# Designing a nanobody for a mixed charged and greasy surface on a MarR family regulator

The chemical problem at this site is variety. Within a small patch, the target shows acidic side chains, arginines, threonines and a few greasy residues around a proline. A binder has to answer each in kind: charge with opposite charge, polar groups with hydrogen bonds, greasy patches with greasy side chains. The target is a MarR family transcriptional regulator from Halalkalicoccus, and the binder is a nanobody. Every structure and every verdict on binding below was computed from modelled interfaces; nothing was measured.

Target sequence: MSDPVELGCELLEHCEDEALELSAAVDRLETVTTDPHLTREILDTAEKRGIITREDGLIRPRRGAFVSFESEVVTKEGEFSCRRCGAGLSTGHFIRFESGEHGPFGSSCVRKVTGRE

Starting nanobody sequence: QVQLVESGGGLVQPGGSLRLSCAASGFDISSAYVAWFRQAPGKEREGVSWLGRFSGIATYVDSVKDRFTISRHNANNTVYLQMNMLKPEDTAIYYCAAFDILTALIYGGDGDYWGQGTQVTVSS

Folding the sequences together gives this model.
Amino acid sequence: MSDPVELGCELLEHCEDEALELSAAVDRLETVTTDPHLTREILDTAEKRGIITREDGLIRPRRGAFVSFESEVVTKEGEFSCRRCGAGLSTGHFIRFESGEHGPFGSSCVRKVTGRE
Amino acid sequence: QVQLVESGGGLVQPGGSLRLSCAASGFDISSAYVAWFRQAPGKEREGVSWLGRFSGIATYVDSVKDRFTISRHNANNTVYLQMNMLKPEDTAIYYCAAFDILTALIYGGDGDYWGQGTQVTVSS
């Protein structure tokens, strides 16, 4: 995993929300980076690529309906900390992207970061 | 007016500890990414630690990992940097920074706020 901009764009591409608040999108991107300038770059890049549209504090992912979520999440046993909430995990959930895996997450957090709940 | 005020710096022996504080006013630190930077004499300012708005998971530059801990206390509107096992190489002016990312994304502008810095000197 070498490019947080690509990882962030892939994360947004895998979101199934019809719309989400800008604050929610930023919070999901914290699982990728805590650098706010990279967060801004991710959102700008995703918009330029047509992955999202952005209006008045709302983000609309444009391609969520064509992505199969279940085939893209894998689990691993070990000792992990959830990238979303920081909780200790014995089972990590990872989202499989073209650029690599994104995680670990707990089972509920992996759904929240992709808009499945 | 937004203001960040650092305190807690000083002179400490190698192996010692200091806790830096950064009191924020004029905005709510829960809305911002927060960070500590440092600048040693004759060197460029470098990032030390970063903490986002939500996850509570902090990032550190490798040279301070496992020795420094960033935290935020929203009730006090304050950011902290706990520095343990201090080394002479940690000698620097330490700056608190905050970035109001939501305001910057909605309204434009850079959103960066900086404190005045507090001196940390590690010497025997």

Residues are numbered sequentially along each chain. The starting nanobody was the first reference. In its model, Arg53 in CDR2 formed a salt bridge with target Asp27, while CDR3 leucines and isoleucines covered target Leu22, Val26 and Pro36. Each step changed the reference of the moment, and a mutated design replaced it only if it was predicted to bind better.

1. Y33K, W50H and R53I — call: predicted worse. The reference stayed as it was. Binder Tyr33, in CDR1, had packed against target Val26, Glu30, Thr34 and Pro36, and Trp50 had lightly touched Thr34. Arg53 had paired with Asp27. The mutated design gave no pose clear enough to read new contacts from. Isoleucine carries no charge, so losing the partner for Asp27 probably contributed, though the three mutations were not separated.

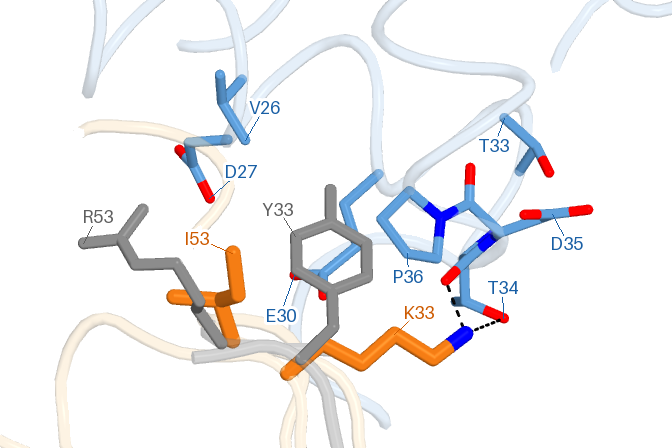
Y33K and R53I near target Val26, Asp27, Glu30, Thr34 and Pro36, with the old side chains gray, the new ones orange and the target's residues blue. In every panel, a dashed line is a polar contact in that particular model; the text goes by what most predictions agree on, which may be fewer bonds.

2. Let's talk about Y33G, G52S and D112H. Together they were predicted to hurt binding badly, and the reference was kept. Tyr33 was again the residue with most to lose, since Gly52 only grazed target Glu30 and Thr34, and Asp112, in CDR3, only grazed His37. The new contacts could not be read with confidence. Glycine has no side chain to cover Val26 or Pro36, which may explain part of the large drop.

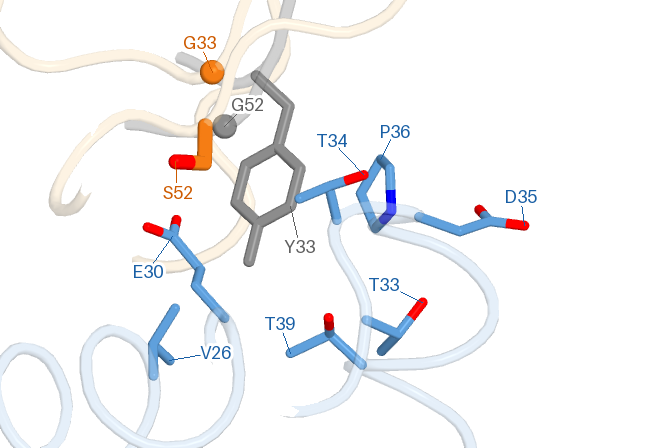
Y33G and G52S, drawn with target Val26, Glu30, Thr34 and Pro36.

3. Note on Y33L and L105I: predicted binding went down. Neither mutation was carried forward. Leu105 sits in CDR3, where it had packed on target Leu22, Arg40 and Leu43; Tyr33 had its usual neighbors around Pro36. Both replacements are greasy, and isoleucine is the same size as leucine, so no obvious chemical clash stands out. With no reliable pose for the mutated design, the contacts do not explain the result or say which change mattered.

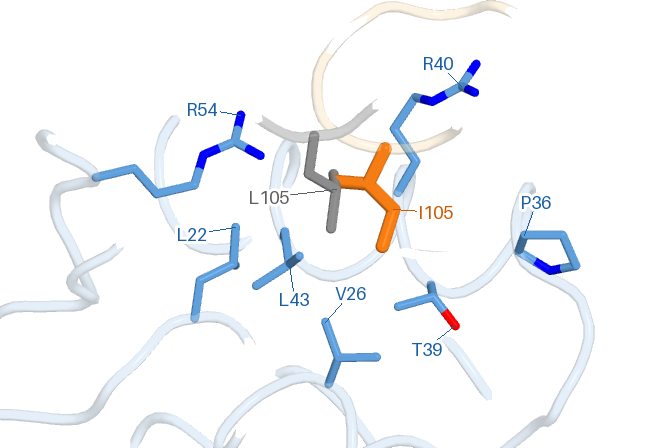
L105I, drawn with target Leu22, Arg40 and Leu43.

4. The I57V, G109A and D110A substitutions were predicted to reduce affinity for the target, so the reference did not change. Ile57, in CDR2, had packed on target Arg83 and Gly86. In CDR3, Gly109 had lightly touched Arg40, and the backbone of Asp110 had hydrogen-bonded to that same arginine. The new arrangement was not modelled confidently. One possible cost was the loss of aspartate's negative charge near Arg40, but the trio was only tested together.

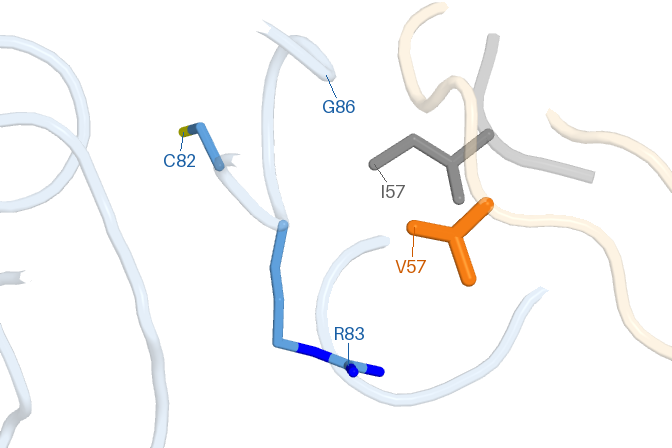
I57V, drawn with target Cys82, Arg83 and Gly86.

5. I101T and G109N — call: worse, by prediction. The reference held. Ile101, in CDR3, had packed against target Val26, Pro36 and Thr39, whereas Gly109 had made only slight contact with Arg40. No trustworthy pose came back for the pair. Threonine is smaller and more polar than isoleucine, so it was probably a poorer cover for Val26 and Pro36. The change at 109 may also have played a part.

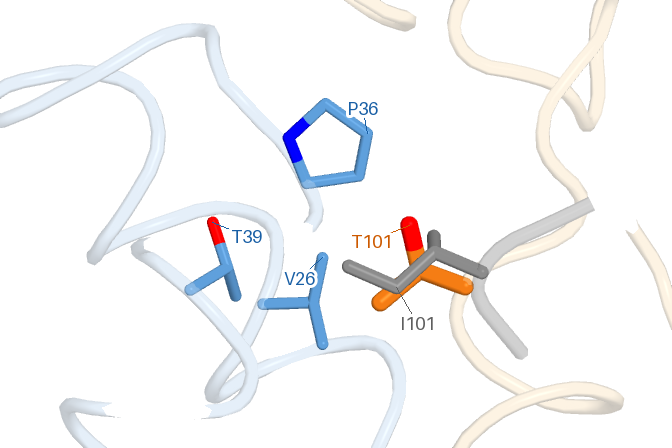
I101T, drawn with target Val26, Pro36 and Thr39.

6. Let's talk about S55R, I57Q and A104E. As a set, they were predicted to leave binding about the same, and the reference was retained. Here the new contacts could be read. Arg55 packed on target Arg84 and Cys85, replacing a backbone hydrogen bond to Glu30, and Gln57 made only light contacts where Ile57 had packed. In CDR3, Glu104 formed a salt bridge with Arg40, as did binder Asp112, while Leu105 lost its packing on that arginine. The new charge pairing may simply have offset what was lost.

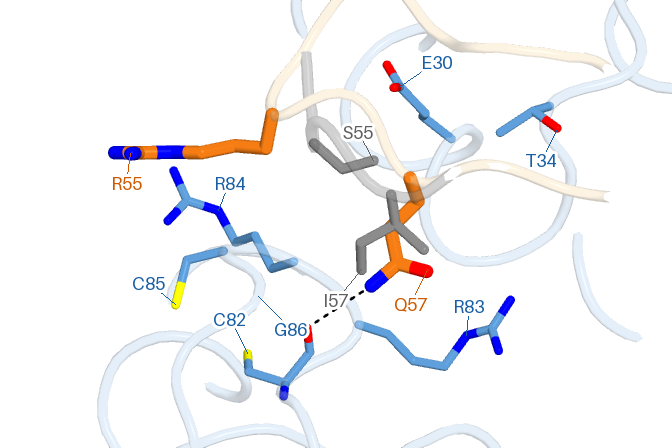
S55R and I57Q, drawn with target Glu30, Arg83, Arg84, Cys85 and Gly86.

7. Note on I57V, L102W and I106N: predicted binding went down, and the reference remained in place. Leu102, in CDR3, had packed on target Leu22, Ser23 and Val26, with Ile106 also resting on Leu22. Ile57 had its contacts with Arg83 and Gly86. The mutated interface could not be placed reliably. Tryptophan is far bulkier than leucine and may have been too large for this spot, but the other two changes could share the blame.

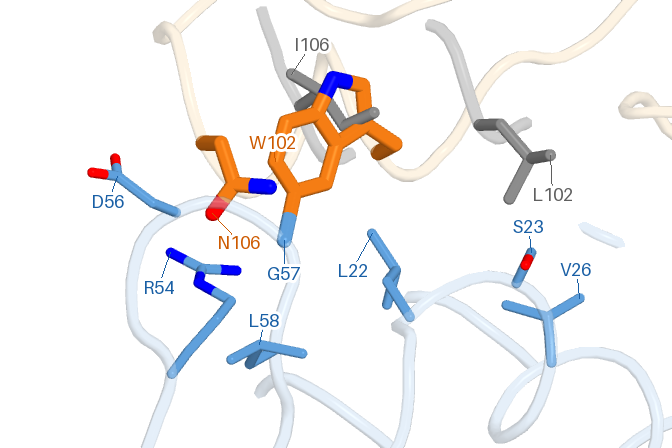
L102W and I106N, drawn with target Leu22, Ser23, Val26 and Arg54.

8. The F54G, A58T and A104Y substitutions were predicted to enhance affinity for the target by a large margin. All three entered the new reference. In CDR2, Phe54 gave up its packing on target Asp27 and Arg84 and a backbone hydrogen bond to Glu30; residue 58 had no steady contact before or after. In CDR3, Ala104 had scarcely met Arg40, but Tyr104 packed on Pro36 and Arg40 and hydrogen-bonded to His37. Binder Trp50 also packed on Thr34 and Asp35. Tyrosine's aromatic, polar side chain is a likely contributor, though it was not tested alone.

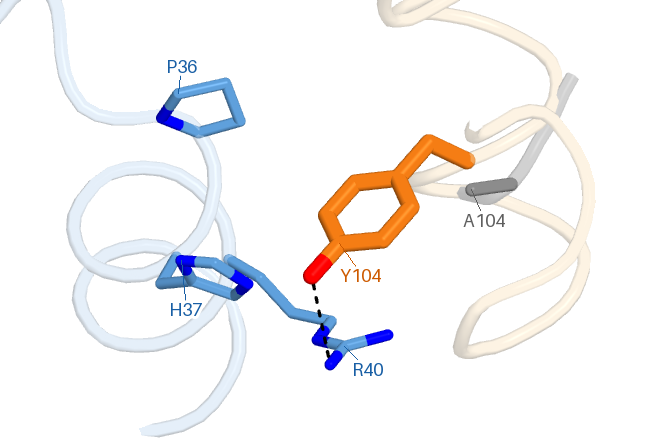
A104Y, drawn with target Pro36, His37 and Arg40.

9. S30N, S55T and F99I — call: predicted worse. The reference from step 8 stood. Residue 30, in CDR1, made no steady contact either way. Thr55 packed on target Glu30 but lost serine's hydrogen bond to it. In CDR3, Phe99 had packed on Pro36 and His37, and Ile99 touched nothing steadily. Binder Phe37 also left target His37, and Arg53 lost a hydrogen bond to Ser23. The combined loss of contacts probably accounts for the drop.

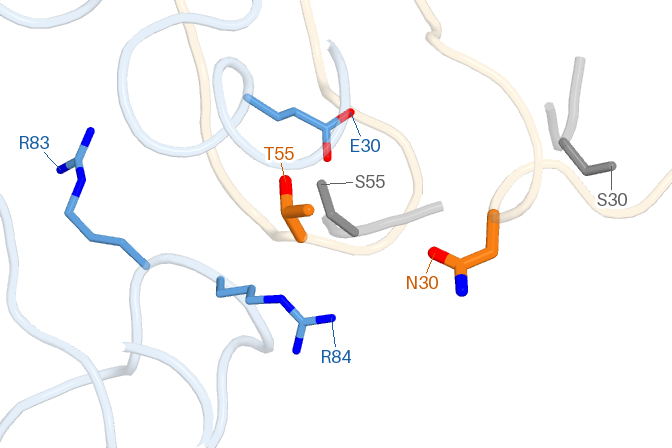
S30N and S55T, drawn with target Glu30, Arg83 and Arg84.

10. Let's talk about Y33V and I106E. The pair was predicted to help binding, and both became part of the reference. Tyr33 had packed on target Val26, Glu30, Thr34 and Pro36 and hydrogen-bonded to Glu30; Val33 kept only Pro36. Glu106 lightly touched Arg54, where Ile106 had lightly touched Leu22. Next to it, Tyr107 now packed on Glu47 and Arg54, though Arg53 lost its bonds to Ser23. An acidic side chain near Arg54 is a plausible gain, but the contacts do not settle which mutation helped.

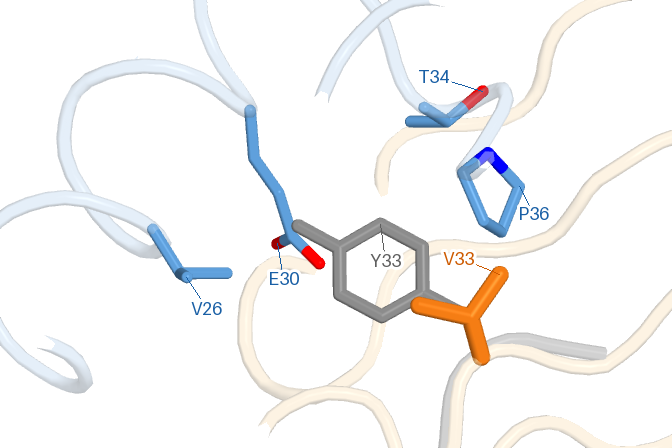
Y33V, drawn with target Val26, Glu30, Thr34 and Pro36.

11. Note on I57N, F99I and D112S: predicted binding went up, and all three were carried forward. Ile57 had packed on target Glu30 and Thr34; the side chain of Asn57 instead hydrogen-bonded to the backbones of Glu30 and Arg83. Ile99 this time kept Phe99's packing on Pro36, and residue 112 had no steady contact in either design. Arg53 regained a hydrogen bond to the backbone of Ser23, while Tyr104 lost one to His37. A polar side chain at 57 probably suited the exposed backbone there, though F99I and D112S came with it.

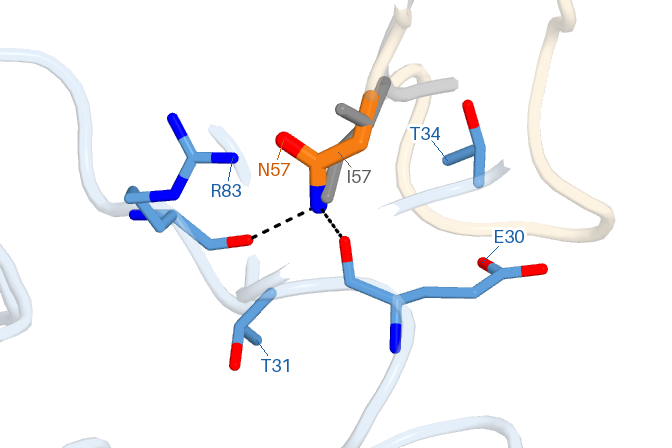
I57N, drawn with target Glu30, Thr34 and Arg83.

12. The I101L and Y104H substitutions were predicted to reduce affinity for the target sharply, leaving the step 11 reference in place. Leu101 still packed on target Val26 and Pro36. His104 kept Pro36 and Arg40, even adding a hydrogen bond to Arg40, but no longer packed on His37. Arg53 gained a salt bridge with Glu30 and lost its bond to Ser23, and Leu105 left Leu22. Histidine's smaller ring may cover less than tyrosine's, yet these modest shifts do not fully explain so large a fall.

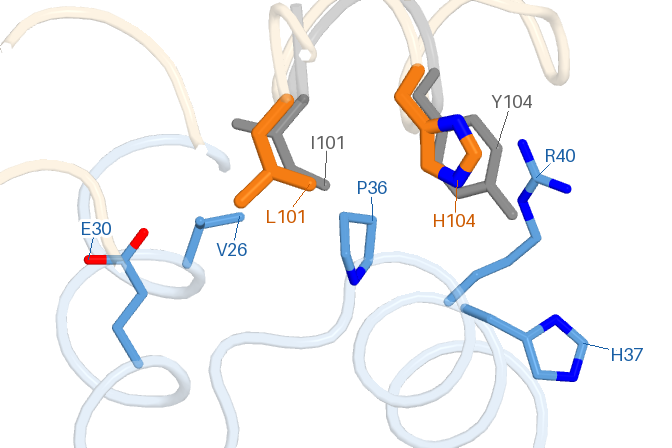
I101L and Y104H, drawn with target Val26, Pro36, His37 and Arg40.

13. R53K, T59N and Y104N — call: far worse, by prediction. The reference survived unchanged. Arg53 had paired with target Asp27 and hydrogen-bonded to Ser23 and Glu30. Thr59, in CDR2, had held Thr34 through several hydrogen bonds, and Tyr104 had packed on Pro36, His37 and Arg40. No firm pose emerged to show what replaced them. Asparagine lacks tyrosine's aromatic ring, a probable loss at 104, but three busy positions changed at once.

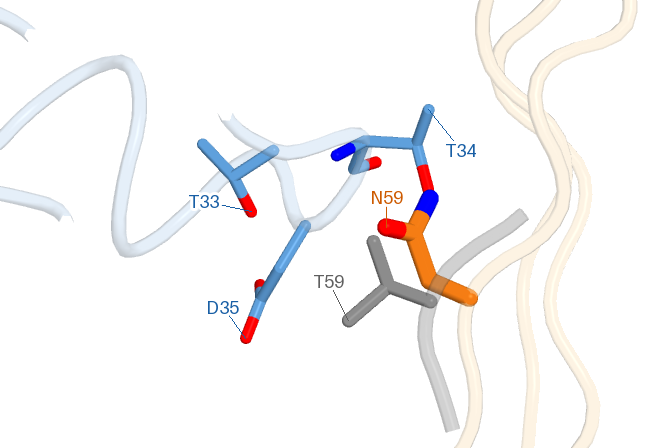
T59N, laid onto the earlier design's pose, with target Thr33, Thr34 and Asp35.

14. Let's talk about D28T, I29L and S55T. They were predicted to leave binding about the same, so the reference was not replaced. Residues 28 and 29, in CDR1, had no steady contact with the target before or after. Ser55 had hydrogen-bonded to target Glu30; Thr55 packed on Cys85 instead. With the other changes away from the interface, the lost hydrogen bond was probably worth little overall in this model.

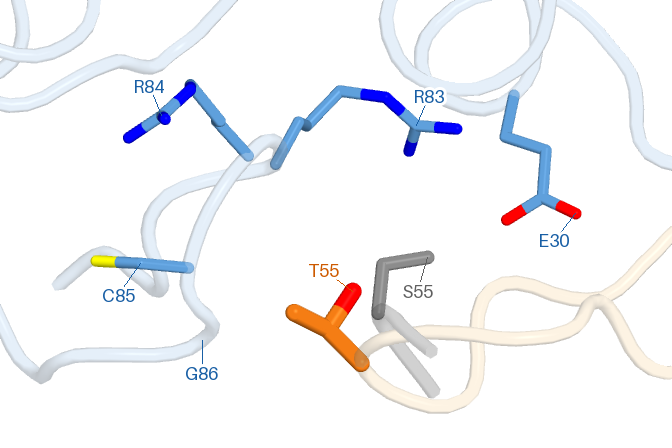
S55T, drawn with target Glu30, Arg84, Cys85 and Gly86.

15. Note on N57Y and T59P: predicted binding went down. The reference kept Asn57 and Thr59. Tyr57 packed on target Val32 and Arg83, but asparagine's hydrogen bonds to the backbones of Glu30 and Arg83 were gone. Pro59 still packed on Thr34 without threonine's hydrogen bonds. Arg53 and Ser55 each lost a hydrogen bond as well, while Gly54 gained one to Glu30 through its backbone. Proline's side chain has no hydrogen-bonding group, which fits the loss at 59.

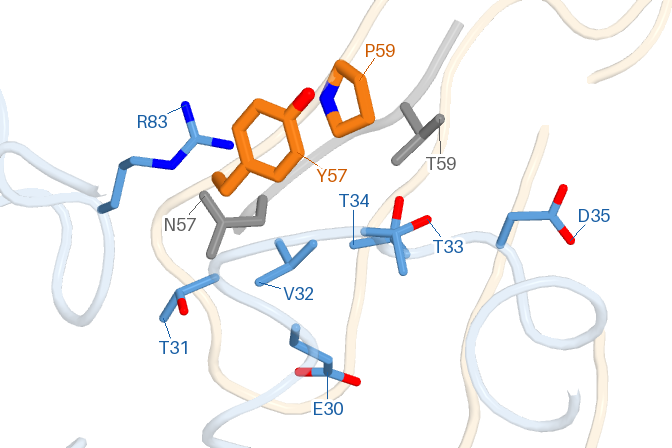
N57Y and T59P, drawn with target Glu30, Val32, Thr34 and Arg83.

16. The G56S, N57I and T103I substitutions were predicted to reduce affinity for the target, and the reference was left alone. Ile57 packed on target Glu30, Thr34, Arg83 and Arg84, but the hydrogen bonds from Asn57 disappeared, as did the one from Ser55 to Glu30. Ser56 only brushed Gly86, and residue 103 had no steady contact in either design. Greasy isoleucine cannot replace asparagine's hydrogen bonds, a likely part of the cost.

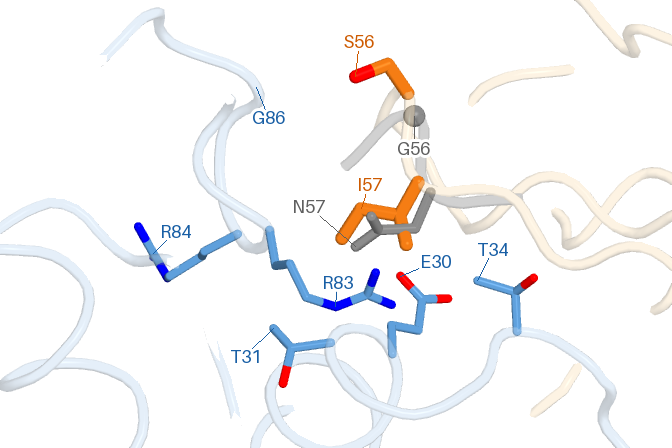
G56S and N57I, drawn with target Glu30, Thr34, Arg83, Arg84 and Gly86.

The best design overall was therefore the one from step 11, predicted to bind far better than the starting nanobody.

Final nanobody sequence: QVQLVESGGGLVQPGGSLRLSCAASGFDISSAVVAWFRQAPGKEREGVSWLGRGSGNTTYVDSVKDRFTISRHNANNTVYLQMNMLKPEDTAIYYCAAIDILTYLEYGGDGSYWGQGTQVTVSS

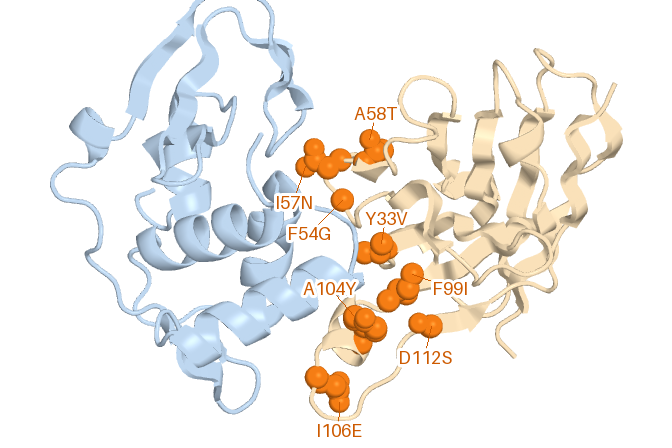
The whole final complex, with the target pale blue, the binder pale orange and the side chains that differ from the start shown as orange spheres.

What does this target want from a binder? In CDR2, the predictions favor Arg53 opposite target Asp27, Thr59 hydrogen-bonded to Thr34, and a polar Asn57 reaching the backbones of Glu30 and Arg83. Every replacement tried for Arg53 or Thr59 lost ground, as did both replacements for Asn57, though always in company. Position 55 looked more forgiving: threonine appeared once in a neutral set and once in a losing one.

In CDR3, they favor greasy Ile101, Leu102 and Leu105 over Leu22, Val26, Pro36 and Leu43, and an aromatic, polar Tyr104 beside Pro36, His37 and Arg40. Histidine and asparagine at 104 each came with a large predicted loss. An acidic residue at 106, near Arg54, arrived with a gain, but was never isolated.

Two positions call for caution. Val33 joined a better design, while lysine, glycine and leucine fell short there in an earlier background. Ile99 appeared in both a losing and a winning set.

The predictions therefore advise against removing the charge at 53, placing proline at 59, or trading the greasy side chain at 101 for a polar one. More contact was not always better, either: Val33 touched less than Tyr33, yet belonged to a design predicted to bind better.